Researcher: The target is the urease accessory protein UreE from an alphaproteobacterium, and the sequence may be one domain of it: MSAPRLIARHYHGHPHDESPRDCVVLDYDARFLRRKVLTCESGERLLVDLSHTTSLDHDGVLLLEGGGEIRVVAAPEPLLEVTADHLPRMAWHIGNRHTPCQIEASRLLIQRDHVIRAMLEQLGAQLREVEEPFTPEGGAYGHGRTHAHEHGHTNHHGQHHDHADHGHSHDHSHDQ
The starting design is a 75-residue minibinder: NKLEELKRVLRENPELFEKLEKEMEARGYVGMDPEKNPDFSLEEFLFVVRKYAKESPIFRKMYEILKKKGFKFPQ

In silico complex, binder last:
């Protein structure tokens, strides 16, 4: 593979300017990265080289050395469409399982998972397989992507419970 | 520390790691050898291993080894 001609070392969650110089089309899991060579829609090769692993959102931009922006575009991917009489209750259950969820006025979208599908059907939801772009709630960070990893934590300085985050706090008896 | 533990796992499984690294490079990932890259990202490595574990026997084997060793994988 030829060496990439373009390099981006910074990411910004919104377009800085007008038209992007190019774009990359990535599904949800591919939008979580730090250092990777991507192929832009033009065919140009782009080295993404960020200081830390970052969740790249739809319509976010990678800032090129030398100027210009590469727009991130969410690719269509396999999802489940959820509809129900009590749609907010379904969203609450999905969130309780830490599952990324796109919330729309009349439907939810989630990645395909047979266990979650069965639970939602038991609760009275109707599910349909679709292929669409996925932009779950939390936008820039994705729920299970440990938004807190990036800045480390307890910006909830007044809320201790937010983080029952360490499983290993289980062995806290006196060793702590 | 988990980085040193990962290095030990990779040294103990050199043929698996060689194949894994080749598959990572084919997918565009760079700097995935912690012995060669001082700015190696453990989080990125673990995410990528998990991401492709359903598609590739090489990634799945590494995923299972690391899971048994108590590594936690980012979503």
């Amino acid at each position: 593979m030829s060496a990439p001609r373009l390099i981006a070392r910074h990411y910004h969650g919104h377009p800085h300017d007008e038209s992007p110089r190019d774009c990359v089309v990535l599904d949800y899991d591919a939008r979580f990265l730090r250092r990777k060579v991507l192929t832009c829609e033009s065919g140009e090769r782009l080295l993404v080289d960020l200081s830390h692993t970052t969740s790249l959102d739809h319509d976010g931009v990678l800032l090129l050395e030398g100027g210009g922006e590469i727009r991130v575009v969410a690719a269509p991917e396999p999802l489940l469409e959820v509809t129900a009489d009590h749609l907010p209750r379904m969203a609450w259950h999905i969130g309780n399982r830490h599952t990324p969820c796109q919330i729309e006025a009349s439907r939810l979208l989630i990645q395909r998972d047979h266990v979650i599908r069965a639970m939602l059907e038991q609760l009275g939801a109707q599910l349909r397989e679709v292929e669409e772009p996925f932009t779950p709630e939390g936008g820039a960070y994705g729920h299970g992507r440990t938004h807190a990893h990036e800045h480390g934590h307890t910006n909830h300085h007044g809320q201790h419970h937010d983080h029952a985050d360490h499983g290993h706090s289980h062995d806290h008896s006196h060793d702590q | 520390n988990k980085l040193e533990e990962l290095k030990r796992v990779l040294r103990e499984n050199p043929e698996l790691f060689e194949k894994l690294e080749k598959e990572m490079e084919a997918r565009g990932y760079v700097g995935m050898d912690p012995e060669k890259n001082p700015d190696f990202s453990l989080e990125e490595f673990l995410f990528v291993v998990r991401k492709y574990a359903k598609e590739s026997p090489i990634f799945r084997k590494m995923y299972e080894i690391l899971k048994k060793k108590g590594f936690k994988f980012p979503q």
Everything said here about shape and binding is calculated; none of it has been tested in the laboratory. The starting design is the current lead. What happens when the first variant takes tyrosine 29 to alanine, glutamate 44 to arginine and phenylalanine 47 to tyrosine?

Modeller: Predicted affinity decreases sharply, so the starting design remains the current lead. In that design, Tyr29, on a loop, lies against the target's Lys36. Glu44, on the third helix, rests on the target's Arg34, and its side chain hydrogen-bonds to the backbone of Arg35. Phe47, further along that helix, covers the target's Asp29 and Phe32. The variant gives no binding arrangement reliable enough to read. One likely factor is Arg44, which would bring positive charge towards a positively charged patch, but the three edits are not separated.

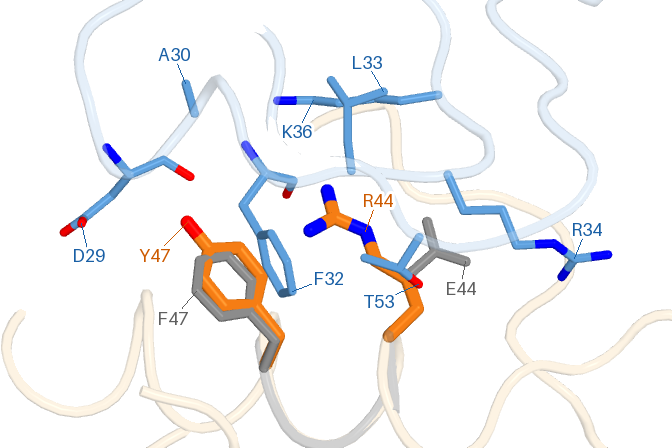
Close-up of glutamate 44 to arginine and phenylalanine 47 to tyrosine, laid onto the earlier pose, with target residues including Asp29, Phe32, Arg34 and Lys36; the old side chains are gray, the new ones orange and the target's residues blue. In every panel, a dashed line is a polar contact in that particular model; the discussion ignores those that don't recur across predictions.

Researcher: Next is a single edit on the third helix, valine 48 to glutamate. How does it fare?

Modeller: The modelled interaction gets stronger, and this variant becomes the current lead. Val48 has no lasting contact with the target, while Glu48 only grazes the target's Phe32. The pose also shifts. So slight a touch doesn't explain the gain, although the edit stands alone and can be credited with it.

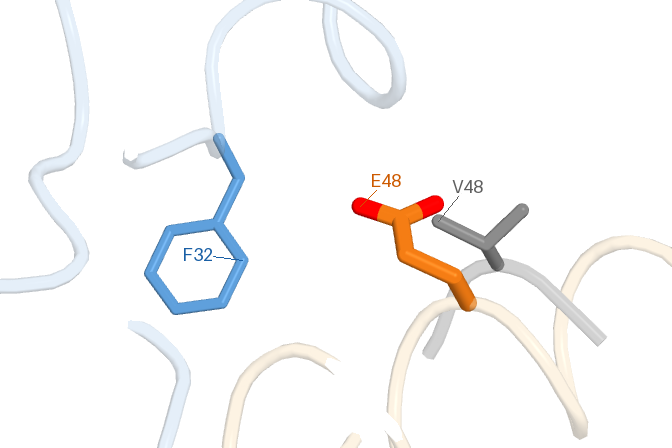
Close-up of valine 48 to glutamate, with the target's Phe32.

Researcher: What if arginine 27 goes to tryptophan, glycine 28 to glutamate and aspartate 39 to glutamate?

Modeller: This combination is expected to hurt badly, and the current lead stays. Before the edits, Arg27 makes light contact with the target's Lys36 and Val37, and Gly28 pairs backbone to backbone with Val37. Asp39 uses its own backbone to hydrogen-bond to Arg34, while its negative side chain forms salt bridges with Arg34 and Arg35. No trustworthy pose shows what replaces these contacts. Glu39 keeps the charge but is longer, and Glu28 adds a bulky side chain where there was none; either might matter, and the variant can't say which.

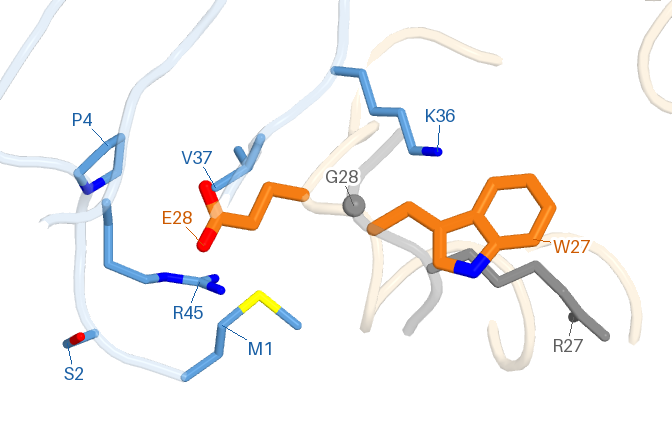
Close-up of glycine 28 to glutamate and arginine 27 to tryptophan, laid onto the earlier pose, with target residues including Lys36, Val37 and Arg45.

Researcher: Now leucine 42 to glutamine, phenylalanine 47 to isoleucine and isoleucine 58 to threonine. Does that change the picture?

Modeller: Yes, predicted affinity increases, and all three edits carry forward in the new current lead. Phe47 covers the target's Phe32; Ile47 still does, and reaches Thr53 as well. Positions 42 and 58 have no steady contact before or after. The pose moves, and the side chain of Lys51, which is unedited, gains a hydrogen bond to the backbone of Phe32. A smaller nonpolar side chain at 47 seems to suit this surface, but the gain belongs to the three edits together.

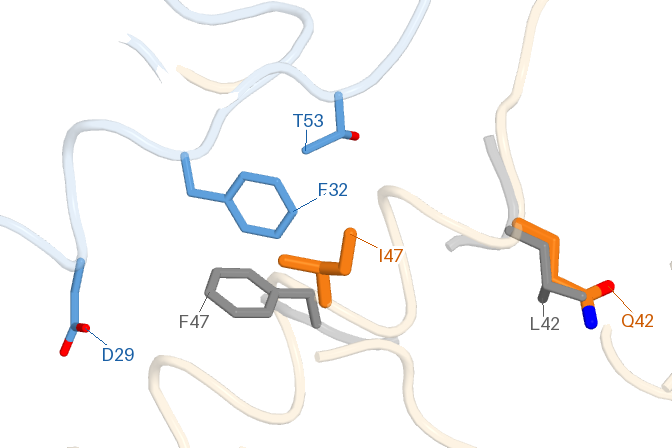
Close-up of phenylalanine 47 to isoleucine and leucine 42 to glutamine, with the target's Asp29, Phe32 and Thr53.

Researcher: Take arginine 27 by itself, changed to tyrosine. What does that do?

Modeller: Predicted affinity drops by a large margin, and the current lead is unchanged. Arg27, on the second helix, only brushes the target's Lys36 and Val37, and the tyrosine variant has no dependable pose to compare. Contacts that light don't account for so large a loss. Still, the edit is alone, so the loss is its own.

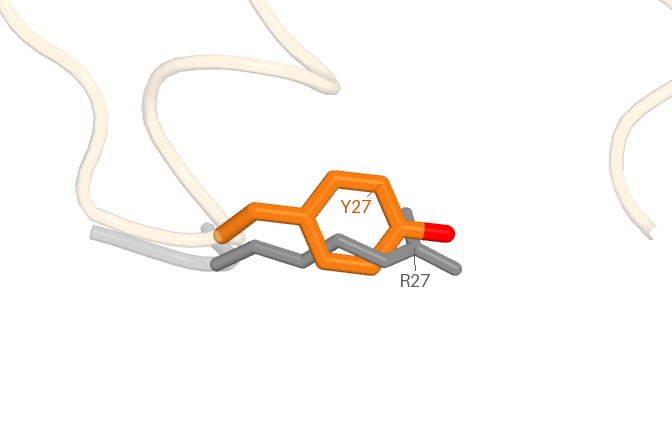
Close-up of arginine 27 to tyrosine; no target residue is close enough to be drawn.

Researcher: Consider four edits at the interface: aspartate 39 to tyrosine, glutamate 44 to glutamine, isoleucine 47 to glutamine and lysine 51 to phenylalanine.

Modeller: The modelled interaction gets much weaker, and the current lead holds. Here Asp39 has a salt bridge with the target's Arg35 and a backbone hydrogen bond to Arg34. Glu44 has a salt bridge with Arg34 and a side-chain hydrogen bond to the backbone of Arg35. Ile47 covers Phe32 and Thr53, and Lys51 lies on Asp29 while its side chain bonds to the backbones of Asp29 and Phe32. The new contacts can't be read with confidence. Removing two negative charges that face arginines probably contributes, though the four edits can't be ranked.

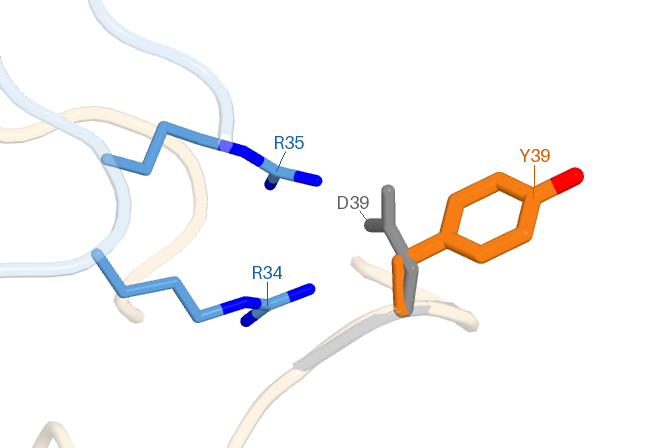
Close-up of aspartate 39 to tyrosine, laid onto the earlier pose, with the target's Arg34 and Arg35.

Researcher: And valine 30 to arginine, phenylalanine 40 to glutamate and lysine 51 to isoleucine?

Modeller: A large loss is expected, so the current lead survives. Val30, on a loop, sits against the target's Arg35; Phe40 only skims Arg34; Lys51 makes the contacts just described. The pose is too uncertain to show their replacements. Arg30 would set like charge against Arg35, and Ile51 can't form side-chain hydrogen bonds. Both are plausible causes, neither of them isolated.

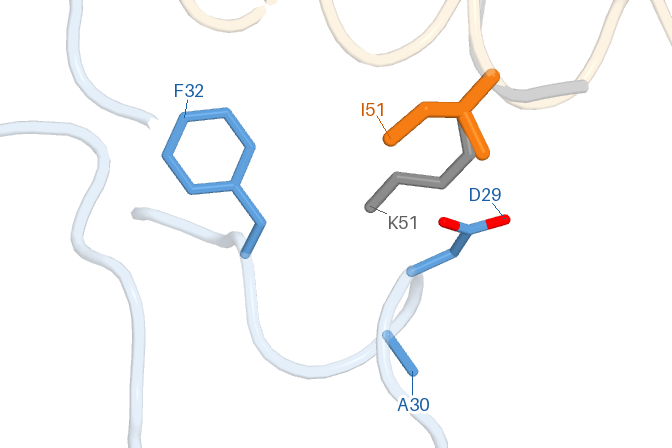
Close-up of lysine 51 to isoleucine, laid onto the earlier pose, with the target's Asp29, Ala30 and Phe32.

Researcher: What about methionine 24 to phenylalanine, tyrosine 29 to phenylalanine, glutamate 55 to aspartate and proline 74 to glutamine?

Modeller: Together they are expected to help, and the variant becomes the current lead with all four edits. Only position 29 touches the target steadily: Tyr29 lies against Lys36, and so does Phe29. The other three positions have no steady contact before or after, and the pose shifts. Phenylalanine keeps the aromatic ring and loses the hydroxyl, but the listed contacts don't show why the set does better.

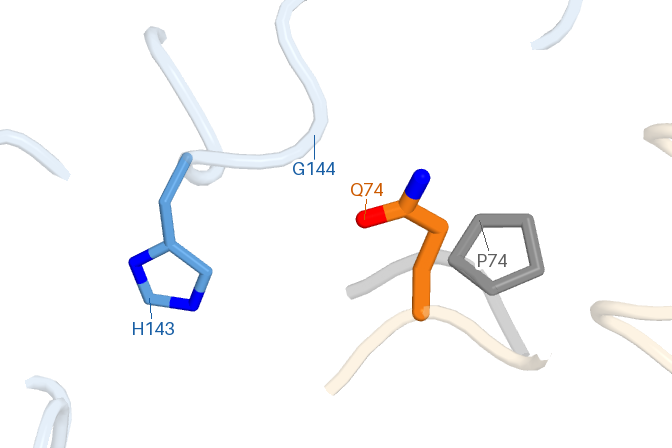
Close-up of proline 74 to glutamine, with the target's His143 and Gly144.

Researcher: Suppose phenylalanine 29 returns to tyrosine, while glutamate 43 and lysine 51 both become arginine.

Modeller: Predicted affinity decreases strongly, and the current lead stays put. Tyr29 still rests on the target's Lys36, and Arg43 gains a faint touch on Glu150, where Glu43 has no steady contact. Arg51 keeps the side-chain hydrogen bond to the backbone of Phe32 but loses the one to Asp29 that Lys51 makes. That loss may contribute; with three edits and a shifted pose, it can't be blamed alone.

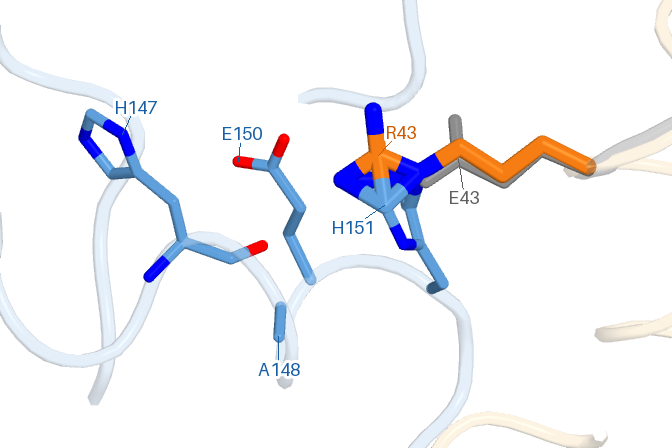
Close-up of glutamate 43 to arginine, with the old binder laid onto the new pose and the target's His147, Ala148, Glu150 and His151.

Researcher: Try position 29 alone, then: phenylalanine 29 to methionine.

Modeller: This single edit is predicted to cost a great deal of affinity, and the current lead keeps Phe29. The aromatic ring lies against the target's Lys36; no reliable pose shows where Met29 goes. Methionine is also nonpolar, so the ring itself, rather than greasiness alone, probably matters here.

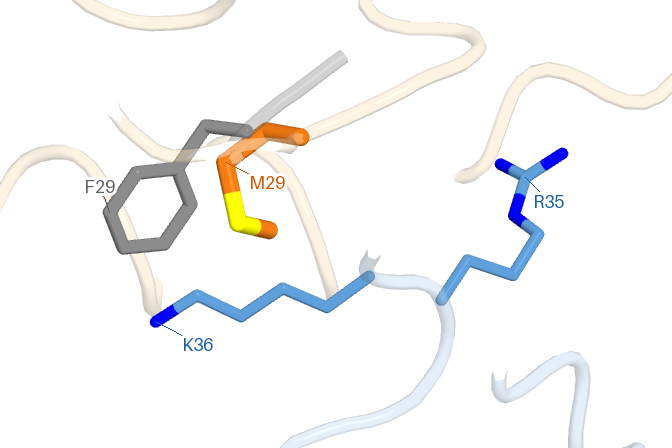
Close-up of phenylalanine 29 to methionine, with the target's Arg35 and Lys36.

Researcher: How about phenylalanine 29 to tyrosine, glutamate 44 to glutamine and glutamate 48 to valine?

Modeller: The modelled interaction gets far weaker, leaving the current lead in place. Phe29 lies on the target's Lys36, Glu44 holds Arg34 and the backbone of Arg35, and Glu48 lightly touches Phe32 and Leu33. The variant's own contacts are unclear. Gln44 is neutral and can't keep the salt bridge with Arg34, a likely part of the loss, but all three edits are mixed together.

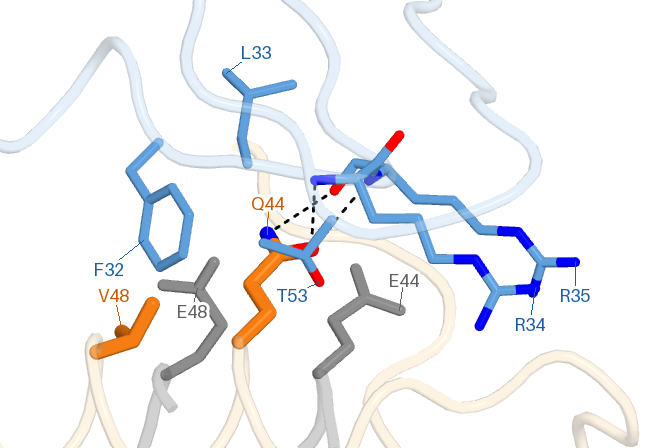
Close-up of glutamate 44 to glutamine and glutamate 48 to valine, with target residues including Phe32, Arg34 and Arg35.

Researcher: At the very start of the chain, what does asparagine 1 to serine do?

Modeller: Predicted affinity is essentially unchanged, so the current lead is kept. Neither Asn1 nor Ser1 has a steady contact with the target, which fits the flat result, even though the pose shifts somewhat.

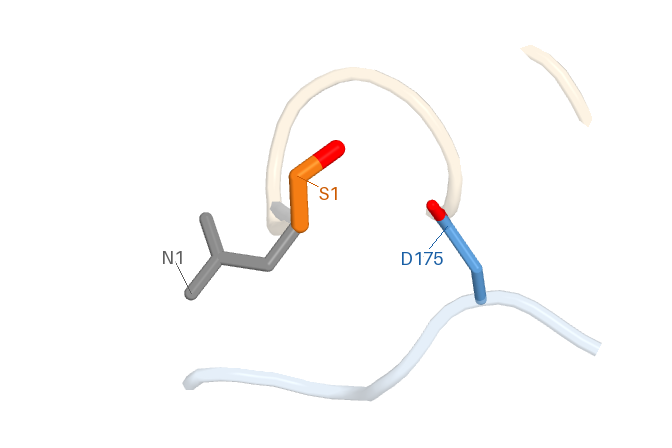
Close-up of asparagine 1 to serine, with the old binder laid onto the new pose and the target's Asp175.

Researcher: Next come glycine 31 to asparagine, phenylalanine 40 to tyrosine and glutamate 43 to arginine.

Modeller: These are expected to hurt severely, and the current lead is retained. Gly31 and Phe40 make only passing contact with the target's Arg35 and Arg34, and Glu43 has no steady contact. With no firm pose for the variant, the contacts don't explain the size of the drop or point to one edit.

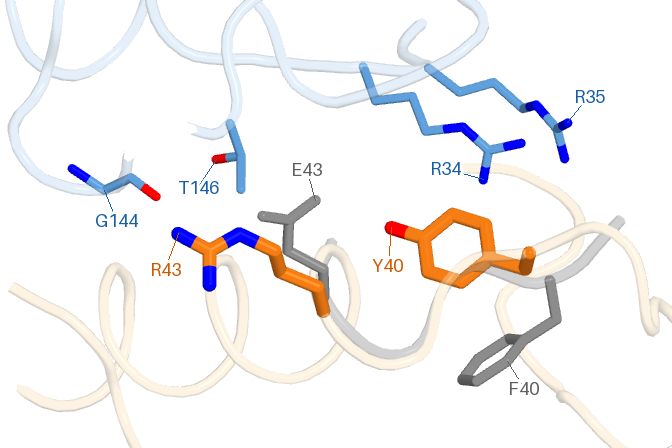
Close-up of glutamate 43 to arginine and phenylalanine 40 to tyrosine, laid onto the earlier pose, with the target's Arg34, Arg35, Gly144 and Thr146.

Researcher: And alanine 26 to glutamate, glutamate 43 to aspartate, glutamate 44 to glutamine and glutamate 48 to aspartate?

Modeller: Predicted affinity again falls steeply, and the current lead stands. Ala26 and Glu43 have no steady contact, and Glu48 touches the target's Phe32 and Leu33 only lightly. Glu44 has the most to lose: its salt bridge with Arg34 needs a negative charge, which glutamine lacks. That is a reasonable suspicion, not a proof, since the pose is unclear and four edits arrive at once.

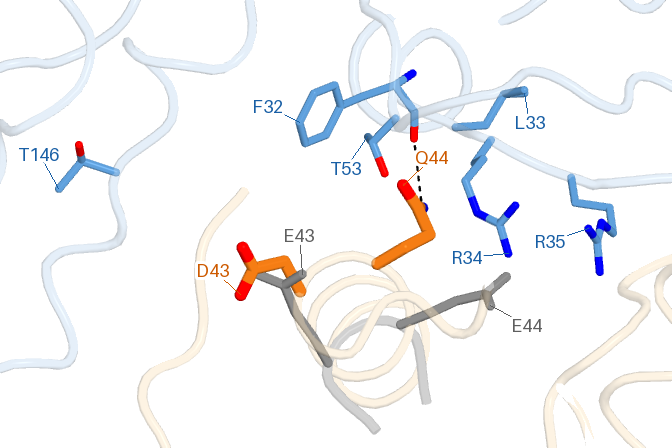
Close-up of glutamate 44 to glutamine and glutamate 43 to aspartate, with target residues including Phe32, Arg34, Arg35 and Thr146.

Researcher: What follows from phenylalanine 29 to methionine, valine 30 to alanine and glutamine 74 to phenylalanine?

Modeller: A heavy loss is predicted, and the current lead is not displaced. Phe29 covers the target's Lys36, Val30 sits on Arg35, and Gln74 has no steady contact; the replacements have no readable pose. Methionine 29 is costly by itself, so it probably accounts for much of this, and little can be learned about Ala30 or Phe74.

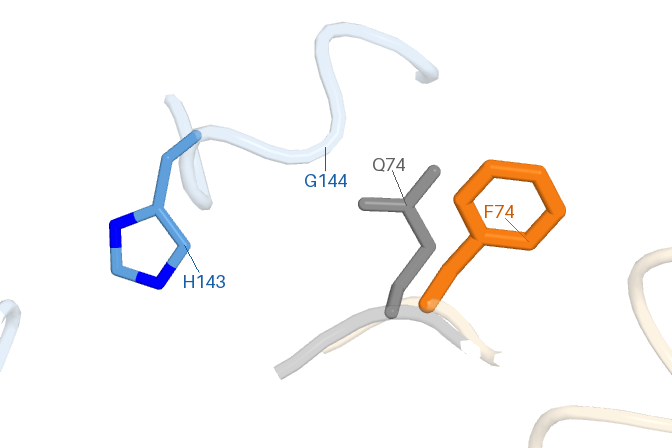
Close-up of glutamine 74 to phenylalanine, laid onto the earlier pose, with the target's His143 and Gly144.

Researcher: Which design is best overall?

Modeller: It is the variant that brings in Phe24, Phe29, Asp55 and Gln74, on top of the earlier Glu48, Gln42, Ile47 and Thr58. Its predicted affinity is far better than the starting design's, and its modelled interface is confident: NKLEELKRVLRENPELFEKLEKEFEARGFVGMDPEKNPDFSQEEFLIEVRKYAKDSPTFRKMYEILKKKGFKFQQ

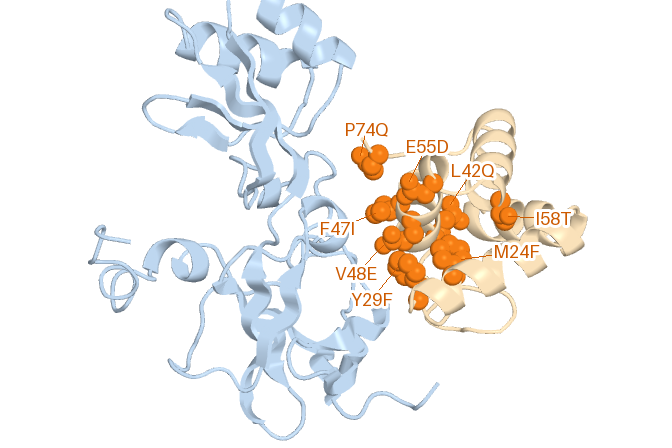
The whole final complex, with the target in pale blue, the binder in pale orange and the side chains that differ from the start as orange spheres.

Researcher: What does this target want from a binder?

Modeller: The predictions favor negative side chains facing the target's Arg34 and Arg35: aspartate at 39 and glutamate at 44. Every replacement tried there loses heavily, though always alongside other edits. Position 29 favors phenylalanine against Lys36; methionine alone is costly, while tyrosine's return is tested only in company. Position 47 favors a nonpolar side chain over Phe32 and Thr53, with isoleucine in the best design. Lysine suits 51, where it bonds to the backbones of Asp29 and Phe32; phenylalanine, isoleucine and arginine all appear there only in losing combinations.

Some preferences lack a clear reason. Arginine 27 is best left alone, since tyrosine there is costly by itself, and glutamate 48 helps despite its faint contact. Gly28, Val30 and Ser41 also line the interface, through a backbone pairing with Val37 and contacts with Arg35 and Arg34 respectively; edits at 28 and 30 are tried only in groups, and 41 is never changed. The main things to avoid are positive charge facing the target's arginines, loss of the negative charges at 39 and 44, and loss of the aromatic ring at 29.